# Designing a minibinder against an S-adenosyl methyltransferase

How can a small helical protein cover nonpolar side chains while accommodating the charges scattered among them? That is the problem posed by this site on an Actinomycetes S-adenosyl methyltransferase, where leucines, valines and isoleucine lie among acidic, basic and polar residues.

Target sequence: MWNYWVGGKDYYEIDKQVGDQVAAAYPGVGDVARHSRAALGRVVRHLAEAEGVRQFLDVGTGLPTHDNTHEVAQRIAPETRVVYVDNDPLVLVHARALLVGRPEGRTDYVECDVRDPERILAEAARTLDFAAPVGLIMFGIMGNVVDDAEATAIVRRLVDALAPGSFLALNDGTGSVDRKAREEAVKIAVEQGSTPYVDRSPEELAGFFEGLELLEPGIVPTSRWRPDPSPFGPPPEVDAACGVGRKP

Starting binder, 94 residues: GKREALKKILAKFQALDKALAKSVKQAIKNGAKLKKIMAFHDMFYVSTELVERMEEVLEKGLEVTQEFLDALIEVYTYIVKRRAKVLAMSDSNN

Predicted complex (target, then binder):
């Protein structure tokens, strides 16, 4: 779903037809998905290269695609450990089949709901050492936690478990239109059997970073979090925001 | 041997991949809810990726391990069950 908008090299007619269905229901989602995946790569590269992070906990990024967290991080430092967390059994069985036979058993998948941070931490501890810095990646997942108090509690619990020098990287939909109209659209999607997703303003997203030191440029449109240089000027904004915070 | 087993698993996945492609197209034509369409498409994506991986292993003469075969069988079995469940879902748009 998100994967086919982020620029796999192969275009498939079926993938286009499905993408058109999603875009009709959620205009602009393709741009958000594409820029969110690109930003994930830039964030992971920065944390691995510039900050020396050698462990990542990646919550809810979905089916493996191009330039996954472990691929980016392990290309820079092959010893890097990555734990993916997802509650979809399809993601897990697929990942196991793709990871079989790799020379380093440093990438693992944990079947767990984002709403159960205690289990996430317990399962991840089999691969990660929480006494050393961890890059906590939460891209495109917190909108599925509709209740703001619950969302805040989840993020705070995960961050509380991290060692000083760890990072939180978070990216979610912000929406640029009437919030009431968007709330009604989410309600309709739920009634039609879709998973609910809540956009949050950059100010609301900033609440997840309480107690952390935001890296420059702070919380910005996802396309504009430390973009690669371009002769065509700054990238267009998208309806998502990204921030990265250091735990002191 | 294990290479012959892989060729048999590949054939099963190719048939499943084709069935999944049809399921996606039919769900779109029927006006099914987005959830149902996406469920078929996610399974289709996985089956296509694994077909490509198995073709690569065979073409390049890479080692076929029992661990790889066992993982592929697990995925195949899971997708067959999940597809059956999704097919049984009513189209609430109807």
């Amino acid at each position: 779903m998100w994967n086919y908008w982020v620029g796999g090299k192969d275009y498939y007619e079926i993938d286009k037809q499905v993408g058109d269905q999603v875009a009709a229901a959620y205009p602009g989602v393709g741009d958000v998905a594409r820029h969110s995946r690109a930003a994930l790569g830039r964030v992971v590269r920065h944390l691995a290269e510039a900050e020396g992070v050698r462990q990542f906990l990646d919550v809810g990024t979905g089916l493996p695609t191009h330039d996954n967290t472990h691929e980016v991080a392990q290309r820079i430092a092959p010893e890097t450990r990555v734990v993916y967390v997802d509650n979809d059994p399809l993601v897990l069985v697929h990942a196991r089949a793709l990871l079989v036979g790799r020379p380093e058993g440093r990438t693992d998948y944990v079947e767990c709901d984002v709403r159960d941070p205690e289990r996430i931490l317990a399962e991840a501890a089999r691969t990660l050492d929480f006494a050393a810095p961890v890059g906590l990646i939460m891209f495109g997942i917190m909108g599925n936690v509709v209740d703001d108090a619950e969302a805040t509690a989840i993020v705070r619990r995960l961050v509380d478990a991290l060692a000083p020098g760890s990072f939180l990287a978070l990216n979610d939909g912000t929406g640029s239109v009437d919030r009431k109209a968007r709330e009604e659209a989410v309600k309709i999607a739920v009634e039609q059997g879709s998973t609910p997703y809540v956009d949050r303003s950059p100010e609301e997203l900033a609440g997840f970073f309480e107690g952390l030191e935001l890296l420059e440029p702070g919380i910005v449109p996802t396309s504009r979090w430390r973009p690669d240089p371009s002769p065509f000027g700054p990238p267009p904004e998208v309806d998502a925001a990204c921030g990265v915070g250091r735990k002191p | 041997g294990k290479r012959e087993a892989l060729k048999k698993i590949l054939a099963k996945f190719q048939a499943l991949d084709k069935a999944l492609a049809k399921s996606v197209k039919q769900a779109i034509k029927n006006g099914a809810k987005l959830k149902k369409i996406m469920a078929f498409h996610d399974m289709f994506y996985v089956s296509t990726e694994l077909v490509e991986r198995m073709e690569e292993v065979l073409e390049k003469g890479l080692e076929v391990t029992q661990e790889f075969l066992d993982a592929l069988i697990e995925v195949y079995t899971y997708i067959v069950k999940r597809r059956a469940k999704v097919l049984a879902m009513s189209d609430s748009n109807n």

All structures and effects on binding here are computational estimates, untested by experiment. Swaps are always in the binder, and each trial is compared with the current lead, initially the starting design.

## Trial 1

Problem: D to N at position 17 removes a charge from a helix 1 residue with no steady target contact. Does it matter?

Solution: Predicted binding is essentially unchanged. The asparagine also makes no lasting contact, which probably explains the indifference. The swap is not kept.

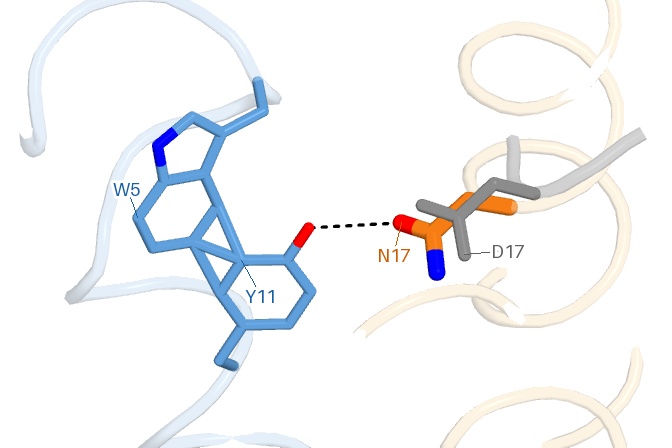
D to N at position 17, with the old side chain gray, the new one orange and target W5 and Y11 blue. The close-ups each come from a single predicted structure, whose polar contacts are dashed; some don't hold up in repeat predictions, and the text doesn't count them.

## Trial 2

Problem: S to R at position 92 puts a long, positive side chain on a loop where serine has no regular partner. What follows?

Solution: Predicted binding stays level, and the swap is dropped. Arginine finds no partner either. Elsewhere, binder Y45 picks up target Y11, while binder E74 loses its salt bridge to target R96.

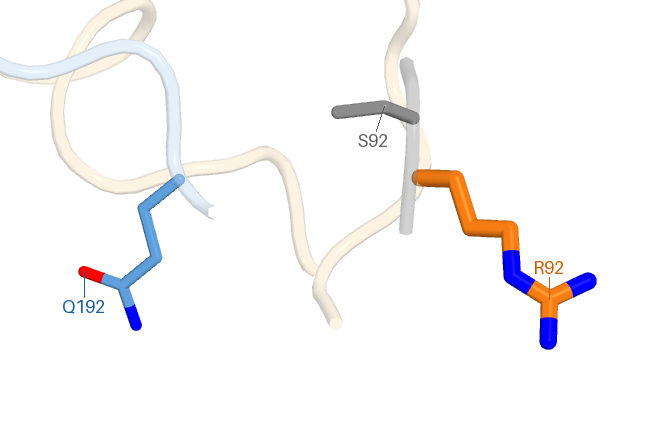
S to R at position 92, shown with target Q192.

## Trial 3

Problem: The swaps are Y to R at position 45, E to H at position 74 and R to Q at position 82. In helix 2, Y45 packs against target L63 and hydrogen-bonds to the P64 backbone. In helix 3, E74 and R82 form salt bridges with target R96 and D88 and touch V93 and L90, respectively. How does the combination fare?

Solution: Predicted binding hardly moves, so the current lead stays. R45 only grazes the target, H74 retains target V93, and Q82 loses contact. Both salt bridges disappear, suggesting that they contribute little, although the swaps could offset one another.

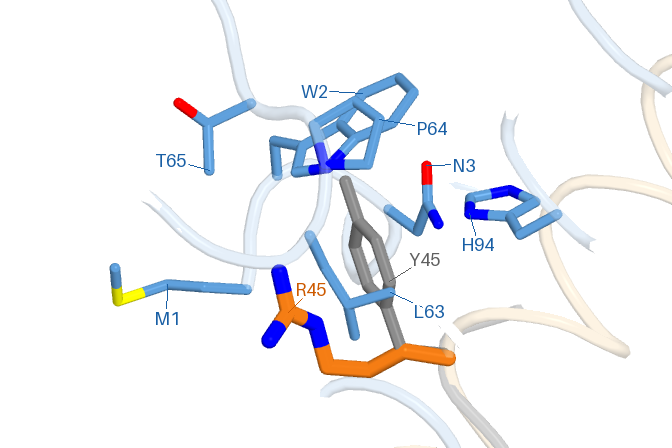
Y to R at position 45, with target residues including N3, L63, P64 and T65.

## Trial 4

Problem: Y to S at position 45 removes the ring lying against target L63 and P64. L to E at position 62 charges a loop residue outside the interface. What is the net effect?

Solution: Predicted binding is stronger, and this becomes the current lead. Neither new residue holds a target contact, though binder R53 now rests on target L98. The contacts do not readily explain the gain, and neither swap can be credited alone.

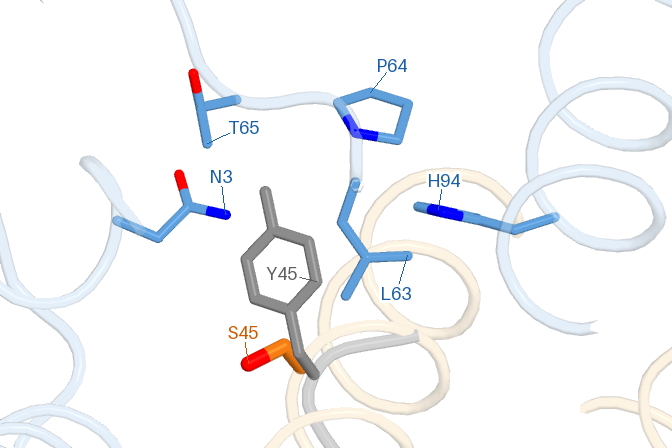
Y to S at position 45, with target N3, L63, P64, T65 and H94.

## Trial 5

Problem: This trial combines V to L at position 46, R to K at position 53 and E to A at position 67. V46, in helix 2, nestles among target L63, L90 and H94; R53 touches target L98, and E67 touches target V100. What do these changes do?

Solution: They make predicted binding much weaker and are discarded. L46 keeps target L90 and H94 but loses L63, K53 disengages, and A67 only brushes V100. Binder D42 also loses target L63, and binder L50 loses A97. The larger leucine may unseat helix 2, but its effect is not isolated.

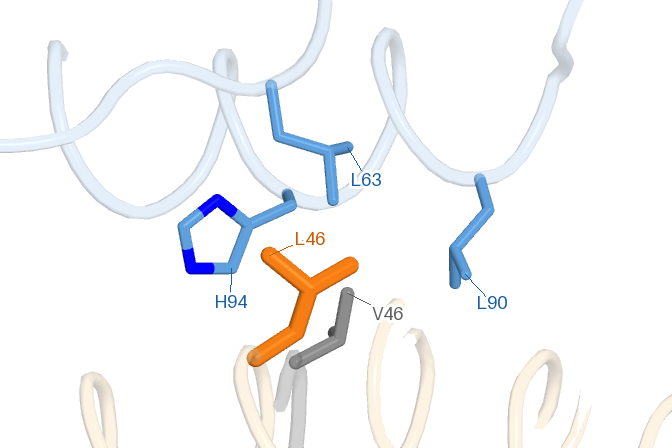
V to L at position 46, with target L63, L90 and H94.

## Trial 6

Problem: Helix 2 receives M to K at position 38, D to V at position 42 and V to D at position 46. M38 touches target V22. D42 touches target L63 near the like-charged D88, and V46 meets target L63, L90 and H94. How does moving the charges play out?

Solution: Predicted binding is far weaker, and the current lead stands. K38 retains target V22, while V42 makes no steady contact. D46 keeps only target H94, through packing and a backbone hydrogen bond. A new salt bridge from binder E56 to target R102 does not rescue the design. Placing a carboxylate beside leucines is a plausible cost, since it must shed water, though the other swaps may contribute.

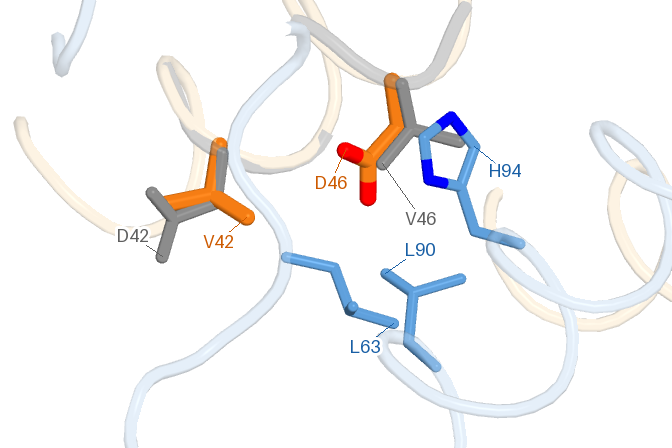
V to D at position 46 and D to V at position 42, with target L63, L90 and H94.

## Trial 7

Problem: The swaps are F to L at position 44, E to V at position 52 and E to R at position 74. F44 packs against target Y11 and I14, E52 hydrogen-bonds to target Y11, and E74 touches target V93. What happens?

Solution: There is little change in predicted binding, and nothing is carried forward. L44 preserves both contacts, suggesting that a nonpolar side chain suffices without a ring. V52 loses the hydrogen bond, and R74 scarcely reaches target V93.

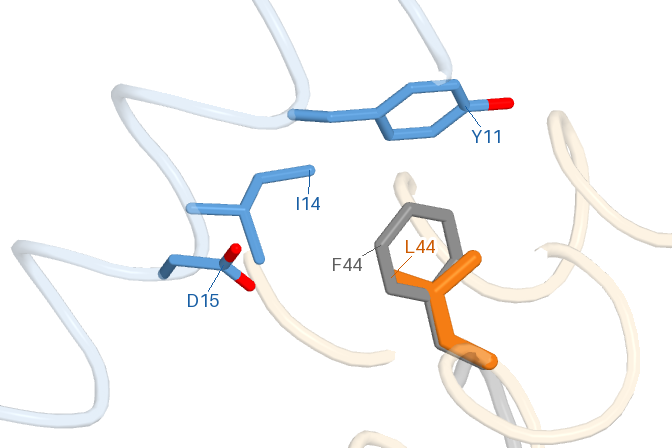
F to L at position 44, with target Y11, I14 and D15.

## Trial 8

Problem: E to R at position 52 reverses the charge of the helix 2 residue bonded to target Y11. How does the interface respond?

Solution: Predicted binding is about the same, so glutamate stays. R52 trades the hydrogen bond for a salt bridge with target D10, while binder R53 leaves target L98. These exchanges may cancel, or position 52 may simply matter little.

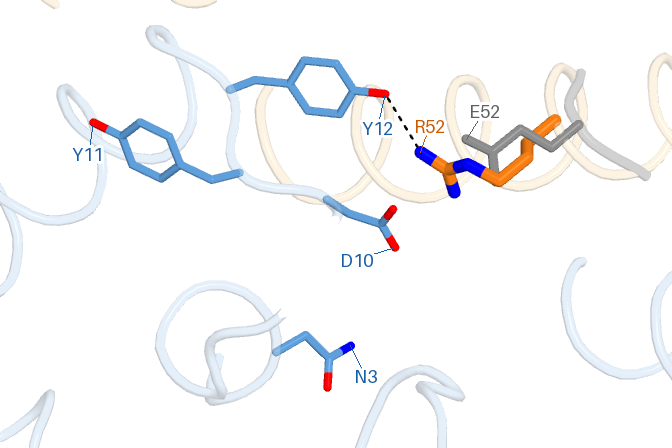
E to R at position 52, with target N3, D10, Y11 and Y12.

## Trial 9

Problem: E to V at position 52 now accompanies F to Y at position 68 and Y to W at position 78. E52 bonds to target Y11. In helix 3, F68 rests on target V100, and Y78 covers target P89, L90 and V93. What do larger aromatics bring?

Solution: Much weaker predicted binding results, and the set is rejected. V52 has no partner, Y68 makes only glancing contact, and W78 keeps all three neighbors. However, binder E74 loses target V93 and binder I79 loses L90. Since V52 was tolerated in trial 7, the aromatic swaps are likelier causes, perhaps by displacing helix 3.

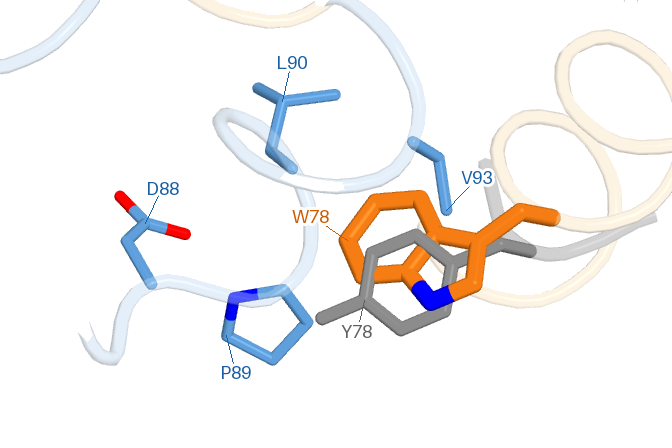
Y to W at position 78, with target D88, P89, L90 and V93.

## Trial 10

Problem: E to D at position 49 shortens a helix 2 side chain that hydrogen-bonds to target H94 and touches L98. Does one carbon make a difference?

Solution: It does: predicted binding is stronger, making this the current lead. D49 keeps the hydrogen bond and now packs against target H94 instead of L98. The shorter side chain probably fits the histidine more snugly. Binder R53 also leaves target L98, so that contact appears dispensable.

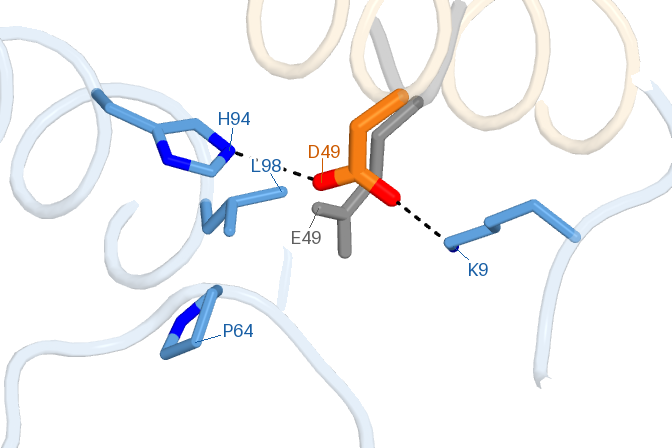
E to D at position 49, with target K9, P64, H94 and L98.

## Trial 11

Problem: The swaps are Q to E at position 14, K to L at position 33 and S to Y at position 45. Q14, in helix 1, and S45 lack steady contacts, while loop residue K33 touches target Q192. Where does this leave the design?

Solution: With stronger predicted binding, it becomes the current lead. E14 makes no steady contact, and L33 retains target Q192. The restored Y45 packs against target N3, L63 and H94 and hydrogen-bonds to the P64 backbone. That coverage could help, but tyrosine's removal also accompanied a gain in trial 4, so its own contribution is unresolved.

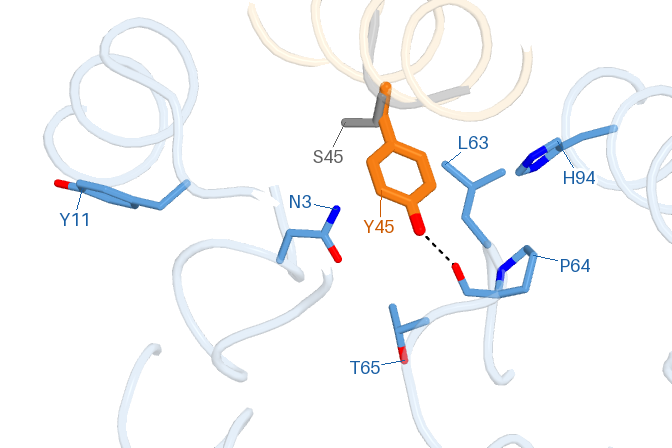
S to Y at position 45, with target residues including N3, L63, P64 and H94.

## Trial 12

Problem: I to M at position 37 alters a helix 2 contact with target V18, and F to L at position 68 alters one with target V100. What comes of exchanging nonpolar shapes?

Solution: Predicted binding holds steady, and neither swap is kept. M37 shifts to target Q21, while L68 still meets V100. Both positions seem to allow some nonpolar variation.

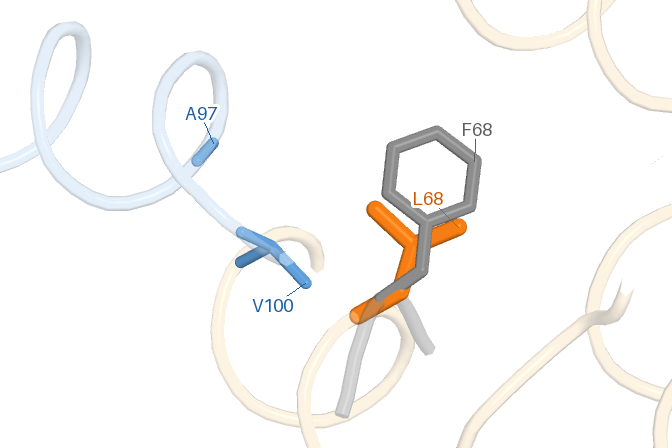
F to L at position 68, with target A97 and V100.

## Trial 13

Problem: Helix 2 takes M to W at position 38 and M to V at position 43. M38 now touches target M1, and M43 just skims target L90. How do these replacements perform?

Solution: Predicted binding is weaker, so both methionines stay. W38 reaches target V18 and V22, and V43 packs against L90. Yet binder I28, D42 and I79 lose target Q17, L63 and L90, respectively. The bulky tryptophan may shift the binder, though the swaps are not tested separately.

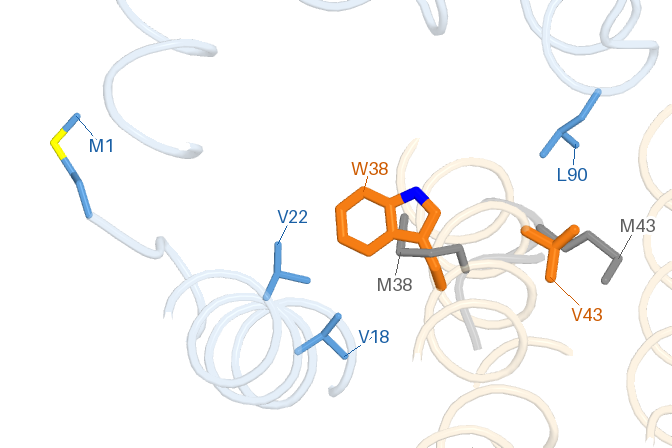
M to W at position 38 and M to V at position 43, with target M1, V18, V22 and L90.

## Trial 14

Problem: D to N at position 49 neutralizes the residue that packs against and hydrogen-bonds to target H94. What is its charge worth?

Solution: Predicted binding is comparable, and aspartate stays. N49 still packs against target H94 without the hydrogen bond, while binder Y45 loses its H94 contact. Across glutamate, aspartate and asparagine, short length appears to matter more than charge.

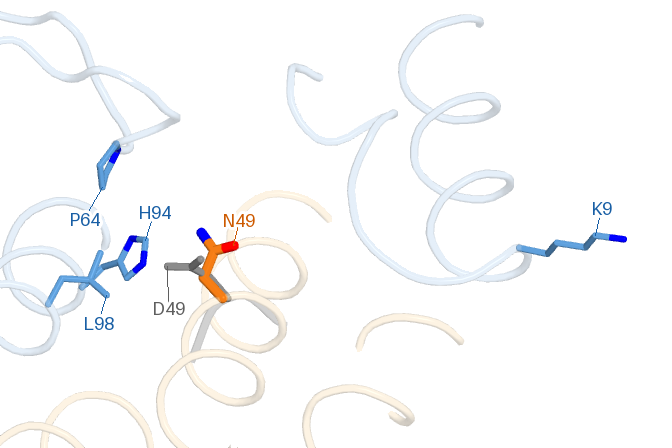
D to N at position 49, with target K9, P64, H94 and L98.

## What the target asks of a binder

The best design comes from trial 11, with far stronger predicted binding than the start. It carries Q to E at position 14, K to L at position 33, E to D at position 49 and L to E at position 62.

Final binder: GKREALKKILAKFEALDKALAKSVKQAIKNGALLKKIMAFHDMFYVSTDLVERMEEVLEKGEEVTQEFLDALIEVYTYIVKRRAKVLAMSDSNN

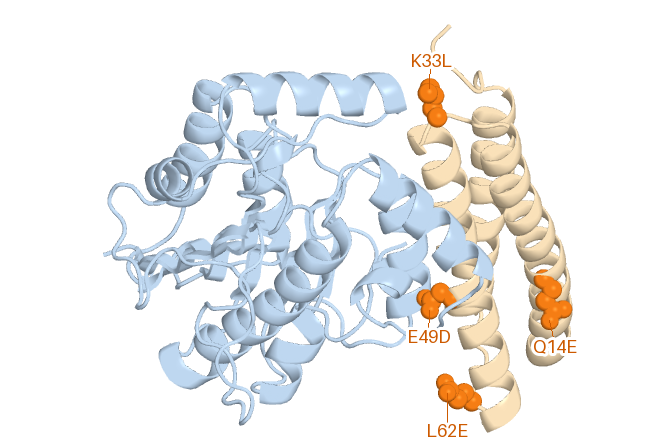
The final complex, with the target pale blue, the binder pale orange and side chains that differ from the start as orange spheres.

The predictions favor close nonpolar packing on the target patch around L63, L90, V93 and H94. Binder V46 supplies a small branched side chain, supported by Y78 and I79, while position 49 suits a short polar residue against target H94. Y45 adds packing and a backbone hydrogen bond, though it is not indispensable.

On the target's other helix, I14 and V18 meet nonpolar binder residues V24, I37 and F44, and target D15 hydrogen-bonds to binder H41. Binder position 68 caps target V100 with phenylalanine or leucine.

The models argue against combinations that enlarge or charge position 46, put tryptophan at 38 or 78, or put tyrosine at 68, although none of these swaps is isolated. Salt bridges at binder positions 52, 74 and 82 show no clear predicted benefit, so preserving the packing comes first.